# Editing a Nanobody Against PqqD

The surface this nanobody covers on PqqD, a bacterial peptide chaperone in pyrroloquinoline quinone biosynthesis, runs from a largely hydrophobic strand across neighbouring helices and loops, where charged side chains sit among greasy ones.

The target sequence: MPDTSATWRPRLASKARLRWDNVEKRHMLVFPEAALLLNETAAEILKLCDGERTVEEIVNTLAHQFVGTDRTLMAEEVMDLLTRIRTRGLLET

The starting nanobody, 122 residues long: QVQLVESGGGSVQPGESLRLSCQASGRNFNKYDVAWYRQAPGKQRELVARILSFGYADYGDSAWGRFTISRDNTRNTVYLQMTSLNVEDTAVYYCNGDKVDVGPKGGKYTYWGRGTQVTVSS

Computed backbone of the complex, before any changes:
Amino acid sequence: MPDTSATWRPRLASKARLRWDNVEKRHMLVFPEAALLLNETAAEILKLCDGERTVEEIVNTLAHQFVGTDRTLMAEEVMDLLTRIRTRGLLET
Amino acid sequence: QVQLVESGGGSVQPGESLRLSCQASGRNFNKYDVAWYRQAPGKQRELVARILSFGYADYGDSAWGRFTISRDNTRNTVYLQMTSLNVEDTAVYYCNGDKVDVGPKGGKYTYWGRGTQVTVSS
Repeated sequence: MPDTSATWRPRLASKARLRWDNVEKRHMLVFPEAALLLNETAAEILKLCDGERTVEEIVNTLAHQFVGTDRTLMAEEVMDLLTRIRTRGLLET
Repeated sequence: QVQLVESGGGSVQPGESLRLSCQASGRNFNKYDVAWYRQAPGKQRELVARILSFGYADYGDSAWGRFTISRDNTRNTVYLQMTSLNVEDTAVYYCNGDKVDVGPKGGKYTYWGRGTQVTVSS
């Protein structure tokens, strides 16, 4: 299936959860084998990955939330992060 | 990983301006959230300003209205423009970088510079 910003609706894999880690003071993506630390940018993107939004809709939501940002740069960062998370097996197929 | 080097600190009089620079060496600086923190003697380190990898800027209470953070990914540099400085702004200012990428817990994803001194005195 083509993975475009208009067609892909990313959802976190059922084994993965966003959690706040009080020790590291960061959000984490937790799954049975490990936990991955996130910076604020990654956490904000992944909060929107519920299978209900296309990547384009995620970028639009972030652009409205974070006024004054470069939408093209934001779209690139979102797609790059989601591609890496998918490669780790942490998004639904 | 990156190394972060701050510059632009110095001594100024109240009401004057300074521009701090944080220059990164290493790969993928454009993938970092970058922040300026400061620590005055006897105080806890506090957030001054943060700029996310996609350019959104956020400010601590002490900086609001007086300081501007910006980034230039072509120069791998983040700036803090400080205006209307007062004696309470005297501190060591630290650059901090948080990598956008996810990684295993226990890995190194947060980087600190060594700091630059800003002194405001009449």

Numbering is sequential along each chain, with no antibody scheme applied. Every edit is in the binder, and each mutant is built on and compared with the baseline, the best design so far. All structures and outcomes here are computed, not measured.

## V100T

V100, in CDR3, rests against the target's N39 and T41. What verdict would you give V100T for binding?

Prediction: Favourable; predicted binding goes up, and this mutant becomes the baseline.

T100 nestles against the target's L38 and A42 and hydrogen-bonds to N39, while its backbone bonds to R84. Threonine probably suits this partly polar spot because it keeps valine's shape and adds a hydroxyl.

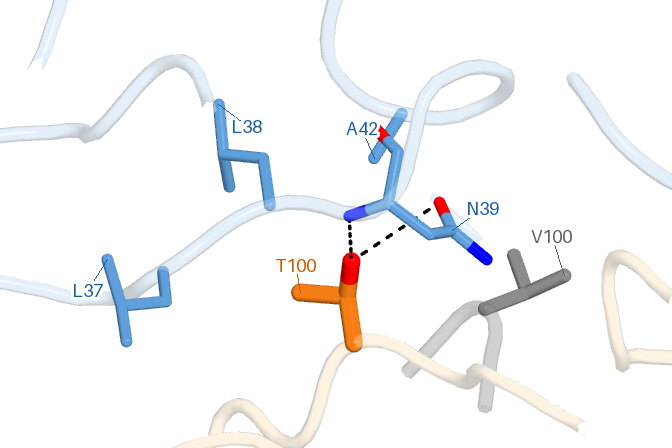
V100T near target L37, L38, N39 and A42, with the old binder laid onto the new pose: old side chain gray, new one orange, target residues blue. The close-ups each come from a single predicted structure, whose polar contacts are dashed; the discussion ignores those that don't recur across predictions.

## K105F

In this baseline, CDR3's K105 has no lasting contact with PqqD. What does K105F do to the interaction?

Prediction: It loosens the modelled interaction, so K105 stays.

Phenylalanine finds no steady partner either, and the contacts leave the loss unexplained.

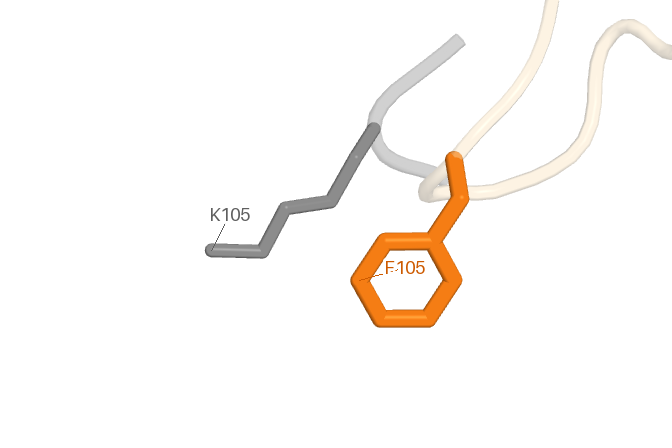
K105F, with the old binder laid onto the new pose and no target residue close enough to draw.

## F54D+V102G

F54, in CDR2, lies against the target's T41, F66, T69 and M74. V102, in CDR3, touches target L36, R84 and I85, and its backbone bonds to R88. Verdict on F54D+V102G?

Prediction: Strongly detrimental. The baseline stands.

No reliable bound structure emerges. Stripping hydrophobic contacts from two loops at once is the likely cause, though the blame cannot be divided.

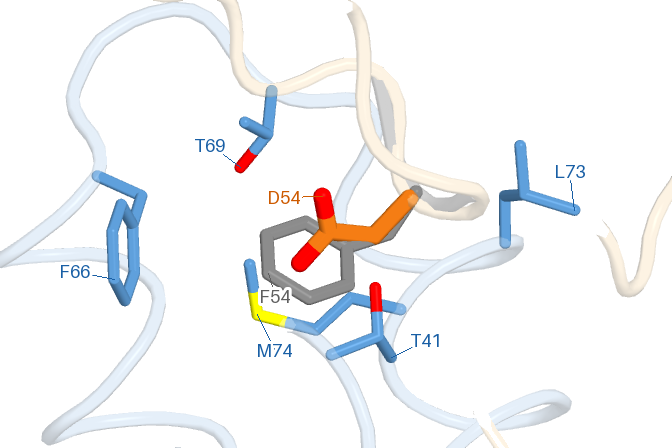
F54D laid onto the earlier pose, among target T41, F66, T69, L73 and M74.

## N30F+G107R

N30, in CDR1, grazes the target's E77, and G107, in CDR3, grazes its L36 and L37. How would you judge N30F+G107R?

Prediction: Unfavourable; computed binding falls sharply, and both edits are dropped.

F30 reaches target L73, but R107 finds no stable contact, and the binder's V102 loses its backbone bond to target R88. CDR3 may need glycine's flexibility at 107, although this pair cannot establish that.

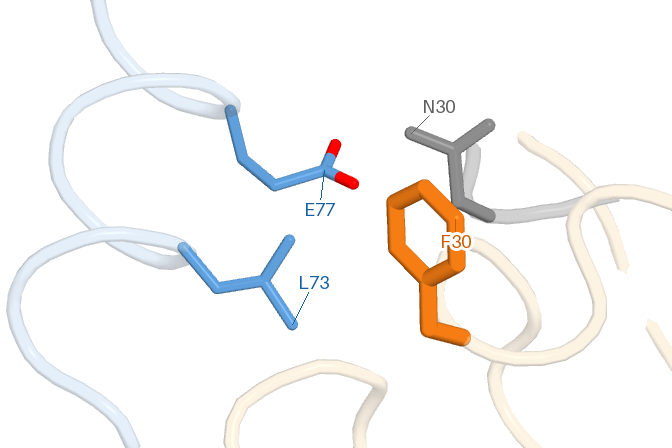
N30F beside target L73 and E77.

## Y56H+T100S

Y56, in CDR2, leans on the target's F66 and T69, while T100 contacts its L38, N39, A42 and R84. What does Y56H+T100S do to the interaction?

Prediction: Nothing notable; the modelled interaction holds, and the baseline is unchanged.

H56 keeps target F66 and hydrogen-bonds to the backbone of V67, while S100 bonds to target E77. The salt bridge from binder R50 to target E40 disappears. Gains and losses plausibly cancel.

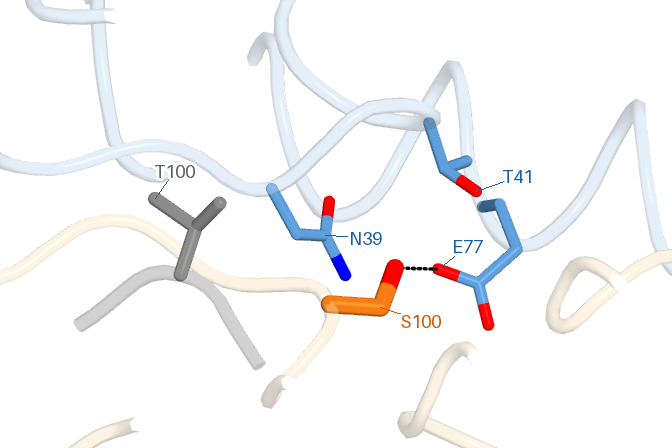
T100S near target N39, T41 and E77, with the old binder laid onto the new pose.

## S53Y+G107S

S53, in CDR2, hydrogen-bonds to the target's T41 through both backbone and side chain. G107 only brushes target L36 and L37. Verdict on S53Y+G107S?

Prediction: Highly detrimental. Neither edit is kept.

The binder cannot be placed with confidence. Tyrosine may be too large for serine's spot against T41, though losing the glycine could also matter.

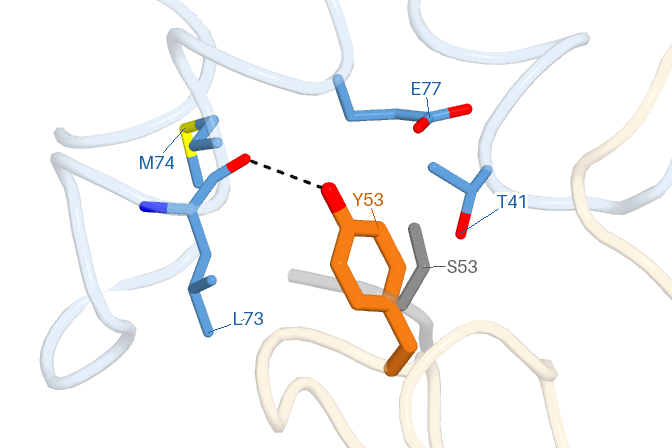
S53Y with target T41, L73, M74 and E77.

## T100N+G107D

T100 sits against the target's L38 and A42 and bonds to N39 and R84; G107 skims the target strand. What verdict would you give T100N+G107D?

Prediction: Unfavourable; expected binding goes down, so the baseline remains.

N100 holds only a hydrogen bond to target R84, and D107 has no steady partner. Binder D101 and K105 gain salt bridges while R50 loses one. Asparagine may fit threonine's niche poorly, but its effect is not isolated.

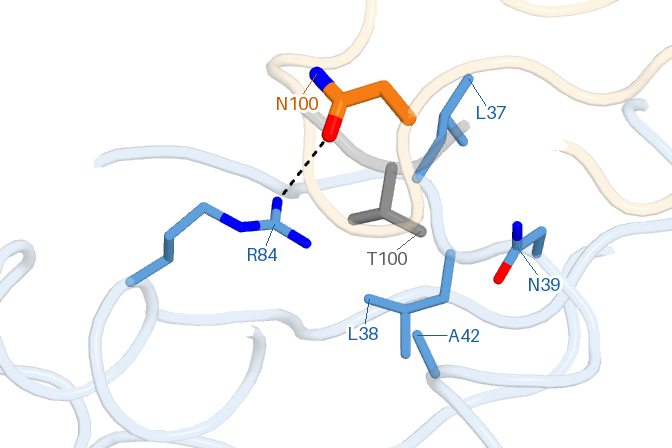
T100N among target L37, L38, N39, A42 and R84.

## Y56D+T100L

Y56 covers the target's F66 and T69, and T100 is tucked beside its L38, N39 and A42. How does Y56D+T100L affect the interaction?

Prediction: It greatly loosens the computed interaction and is set aside.

There is no trustworthy pose to inspect. Aspartate removes an aromatic surface, and leucine trades a hydroxyl for bulk; either could be responsible.

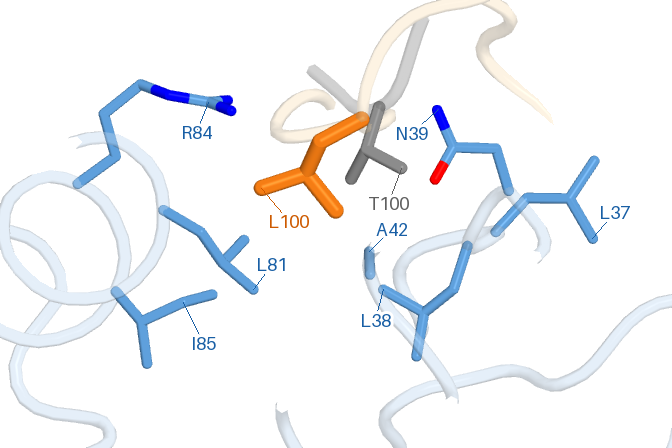
T100L with target L37, L38, N39, A42, L81, R84 and I85.

## K99E+Y109F

Both positions are in CDR3. K99 just reaches the target's N39, and Y109 has no consistent contact in this baseline. Verdict on K99E+Y109F?

Prediction: Beneficial. Both edits join V100T in the baseline.

F109 settles against target R26, L37, L38 and N39, while E99 still only grazes N39. Binder D101 gains contact with target L81 and a salt bridge to R84. T100 leaves target L38 and now pairs backbone to backbone with N39. Shedding tyrosine's hydroxyl may let the ring sit closer, but the charge reversal could contribute too.

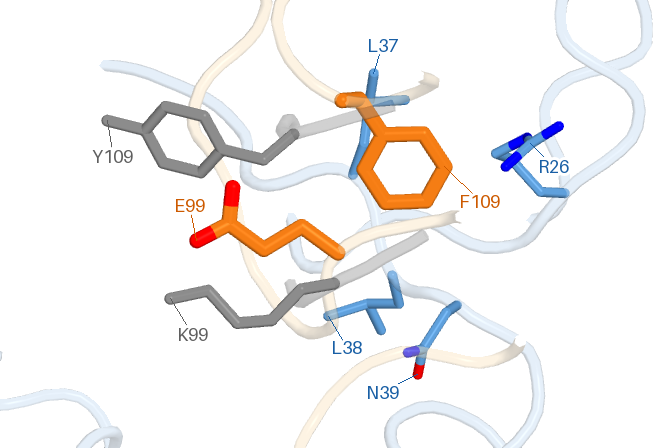
K99E+Y109F with target R26, L37, L38 and N39.

## G55K+P104R

G55, in CDR2, lightly touches the target's T69 and L73, as CDR3's P104 does its A35. What is your verdict on G55K+P104R for binding?

Prediction: Unfavourable; modelled binding declines, and the baseline stays.

K55 merely brushes target D70, R104 holds nothing steadily, and binder D101 slips off target L81. Glycine and proline both influence loop shape, so replacing them may disturb the loops for little return.

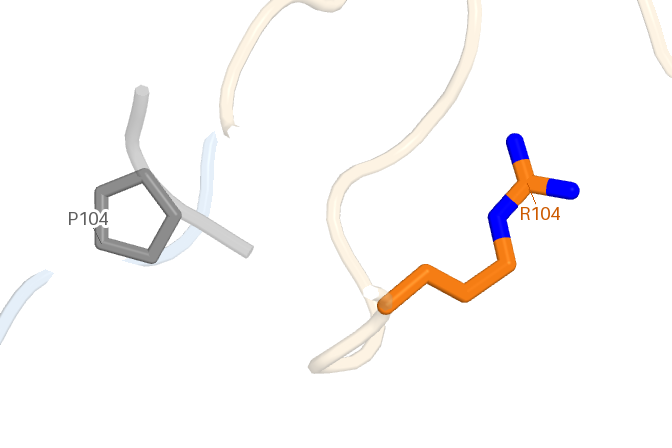
P104R, with the old binder laid onto the new pose and no target residue near enough to show.

## Y56I+F109N

Y56 rests on the target's F66 and T69, and F109 spans its R26, L37, L38 and N39. What does Y56I+F109N do to the interaction?

Prediction: It loosens the predicted interaction severely. Neither edit carries forward.

I56 keeps both of tyrosine's partners, whereas N109 keeps none of phenylalanine's. That points to the missing ring at 109, without proving it.

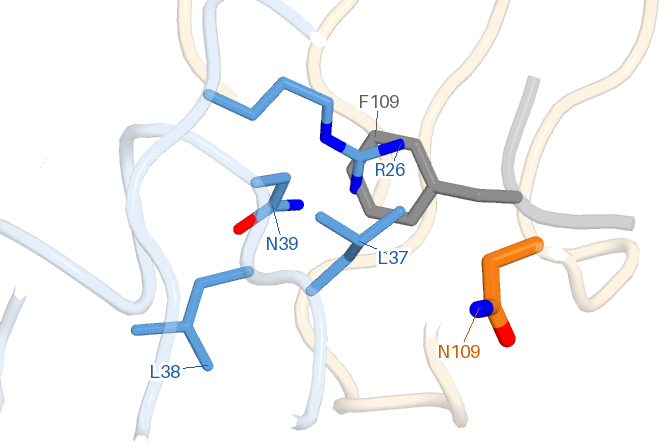
F109N beside target R26, L37, L38 and N39.

## D101S

D101, in CDR3, touches the target's L81 and forms salt bridges with R84 and R88. Verdict on D101S?

Prediction: Detrimental. The baseline keeps D101.

Serine hydrogen-bonds to target R84 and pairs backbones with N39, and binder V102 and G103 gain contacts along the target strand. These apparently cannot replace a negative charge facing the arginines.

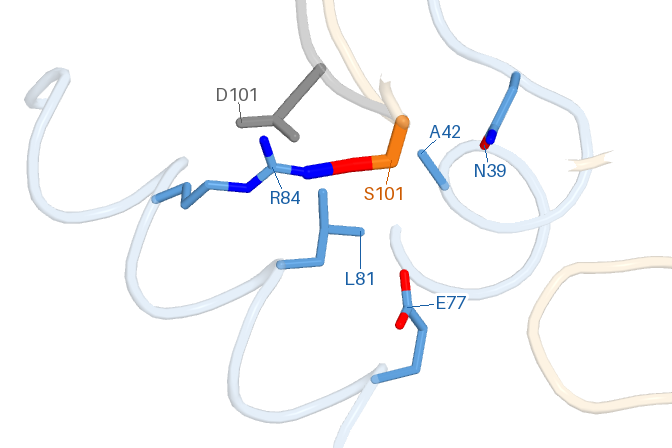
D101S near target N39, A42, E77, L81 and R84, with the old binder laid onto the new pose.

## G55I+E99Q

G55 has only glancing contact with the target's T69 and L73, as does E99 with its N39. What verdict would you give G55I+E99Q?

Prediction: Unfavourable; predicted binding drops steeply, and the mutant is discarded.

I55 leans on target L73, while Q99 has no regular partner. Binder S53 and T100 lose backbone bonds to target T41 and N39, and D101 loses its bridge to target R88. A branched residue in place of glycine may strain CDR2, though the lost charge at 99 is also a candidate.

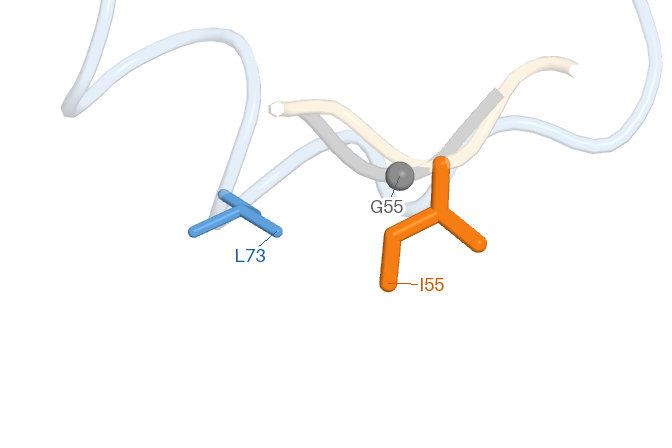
G55I next to target L73.

## S53G+D101E

S53 bonds to the target's T41 through hydroxyl and backbone. D101 meets target L81 and pairs with R84 and R88. What does S53G+D101E do to the interaction?

Prediction: It tightens the modelled interaction, and both edits enter the baseline.

G53 retains the backbone bond to T41. E101 lies along R84 and keeps that salt bridge, giving up L81 and R88. Glutamate's reach may suit R84, or glycine may ease CDR2's fit, but the contacts do not clearly explain the gain.

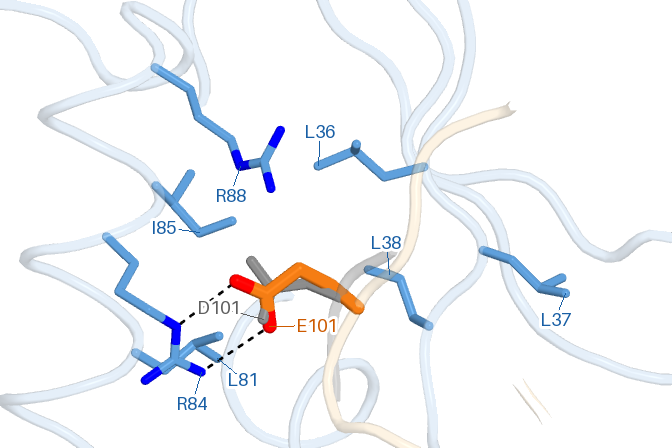
D101E with target L36, L37, L38, L81, R84, I85 and R88.

## D33H+G53Q

D33, in CDR1, touches the target's N39 and hydrogen-bonds to the backbone of E40 and T41 and to T41's side chain. G53's backbone also bonds to T41. Verdict on D33H+G53Q?

Prediction: Severely detrimental. The baseline is retained.

The binder shifts position. H33 meets target E40 and bonds to T41, and Q53 presses on T41, but binder L52, F54 and T100 all lose contacts. Two larger side chains probably crowd this area.

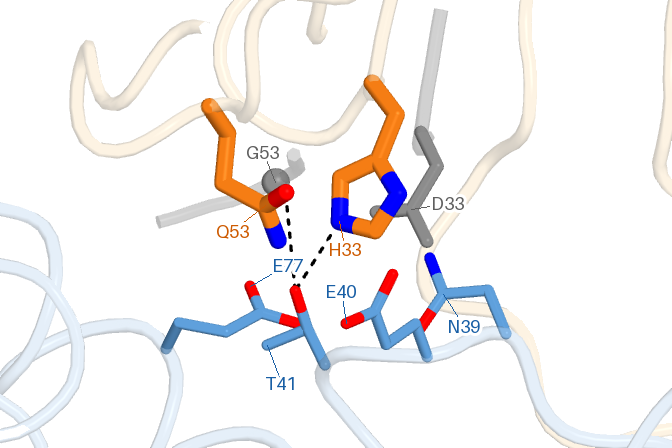
D33H+G53Q with target N39, E40, T41 and E77.

## F54W

F54 now sits among the target's T41, F66, M74 and E77. How would you rate F54W for binding?

Prediction: Unfavourable; computed binding goes down, so F54 stays.

Tryptophan keeps target T41, F66 and M74, loses E77, and adds E44, I45, L62 and T69. Touching more is no guarantee of fitting better, and the larger ring may sit awkwardly here.

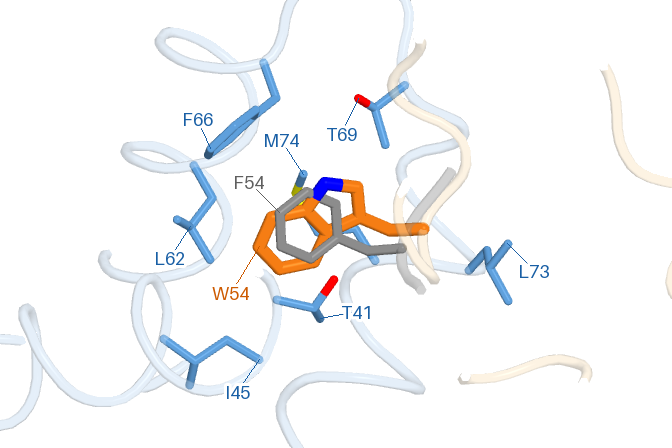
F54W among target T41, I45, L62, F66, T69, L73 and M74.

## Y56N+T100Y

Y56 lies over the target's F66 and T69, and T100 shares a backbone hydrogen bond with its N39. What happens to the interaction with Y56N+T100Y?

Prediction: It is expected to loosen drastically. The baseline stands.

No dependable pose results. As with leucine, bulk at 100 is a plausible problem, but both of those mutants also remove the ring at 56.

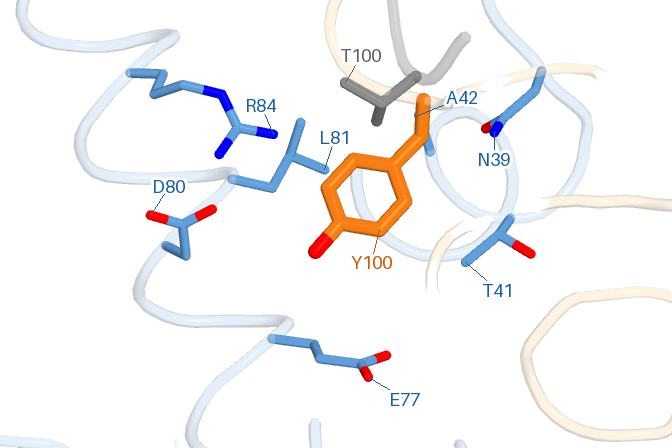
T100Y with target N39, T41, A42, E77, D80, L81 and R84.

## D33L

D33 rests on the target's N39 and hydrogen-bonds to E40 and T41, at the start of a helix. Verdict on D33L?

Prediction: Strongly detrimental. D33 is kept.

Leucine scarcely reaches N39 and E40, and binder L52, G53 and F109 each lose a contact. The first turn of a helix exposes backbone NH groups, which a carboxylate can satisfy and leucine cannot. That likely explains the loss.

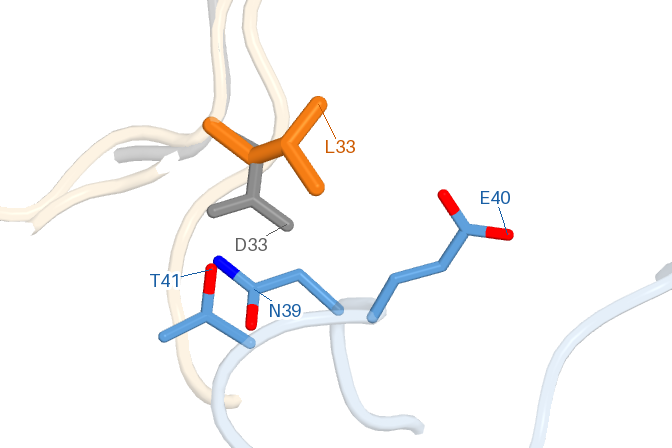
D33L beside target N39, E40 and T41.

## D98G+T110S

In CDR3, D98 forms a salt bridge with the target's R26 and a backbone bond to N39, while T110 only skims R26. What verdict would you give D98G+T110S?

Prediction: Unfavourable; predicted binding falls a long way, and neither edit is adopted.

G98 hardly touches N39, and S110 skims R26 much as threonine does. The missing salt bridge is the likelier cause, though the edits are not tested apart.

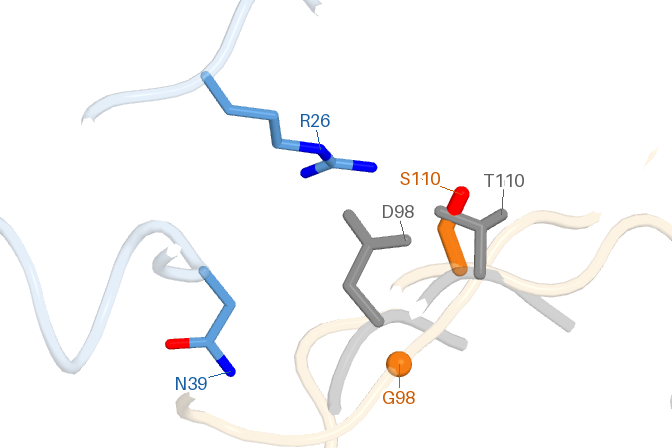
D98G+T110S with target R26 and N39.

## The final design: S53G+K99E+V100T+D101E+Y109F

The best design carries these five edits. It is predicted to bind far better than the starting nanobody, and its interface is modelled with confidence.

Its sequence: QVQLVESGGGSVQPGESLRLSCQASGRNFNKYDVAWYRQAPGKQRELVARILGFGYADYGDSAWGRFTISRDNTRNTVYLQMTSLNVEDTAVYYCNGDETEVGPKGGKFTYWGRGTQVTVSS

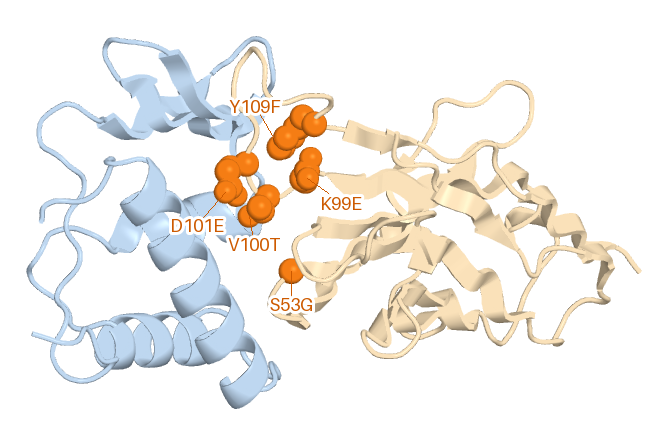
The whole final complex, with the target pale blue, the binder pale orange and side chains that differ from the start as orange spheres.

## What PqqD wants from a binder

The predictions favour a polar centre around the target's N39, E40 and T41. Binder D33 caps the helix there, positions 53, 98, 99 and 100 supply backbone hydrogen bonds, and R50 and L52 meet E40. Small residues appear to fit best at the closest approaches: glycine or serine at 53, and threonine, or perhaps serine, at 100.

Around that centre, they favour rings and acids. Binder F54 and Y56 cover the patch around target F66, and F109 lies across the strand at target L37 and L38. Binder D98 faces target R26, and an acidic residue at 101 faces target R84.

Single edits argue against leucine at 33, tryptophan at 54, serine at 101 and phenylalanine at 105. Paired edits suggest, less certainly, avoiding bulk at 53 and 100, keeping the acid at 98 and the ring at 109, and leaving the glycines at 55 and 107 alone.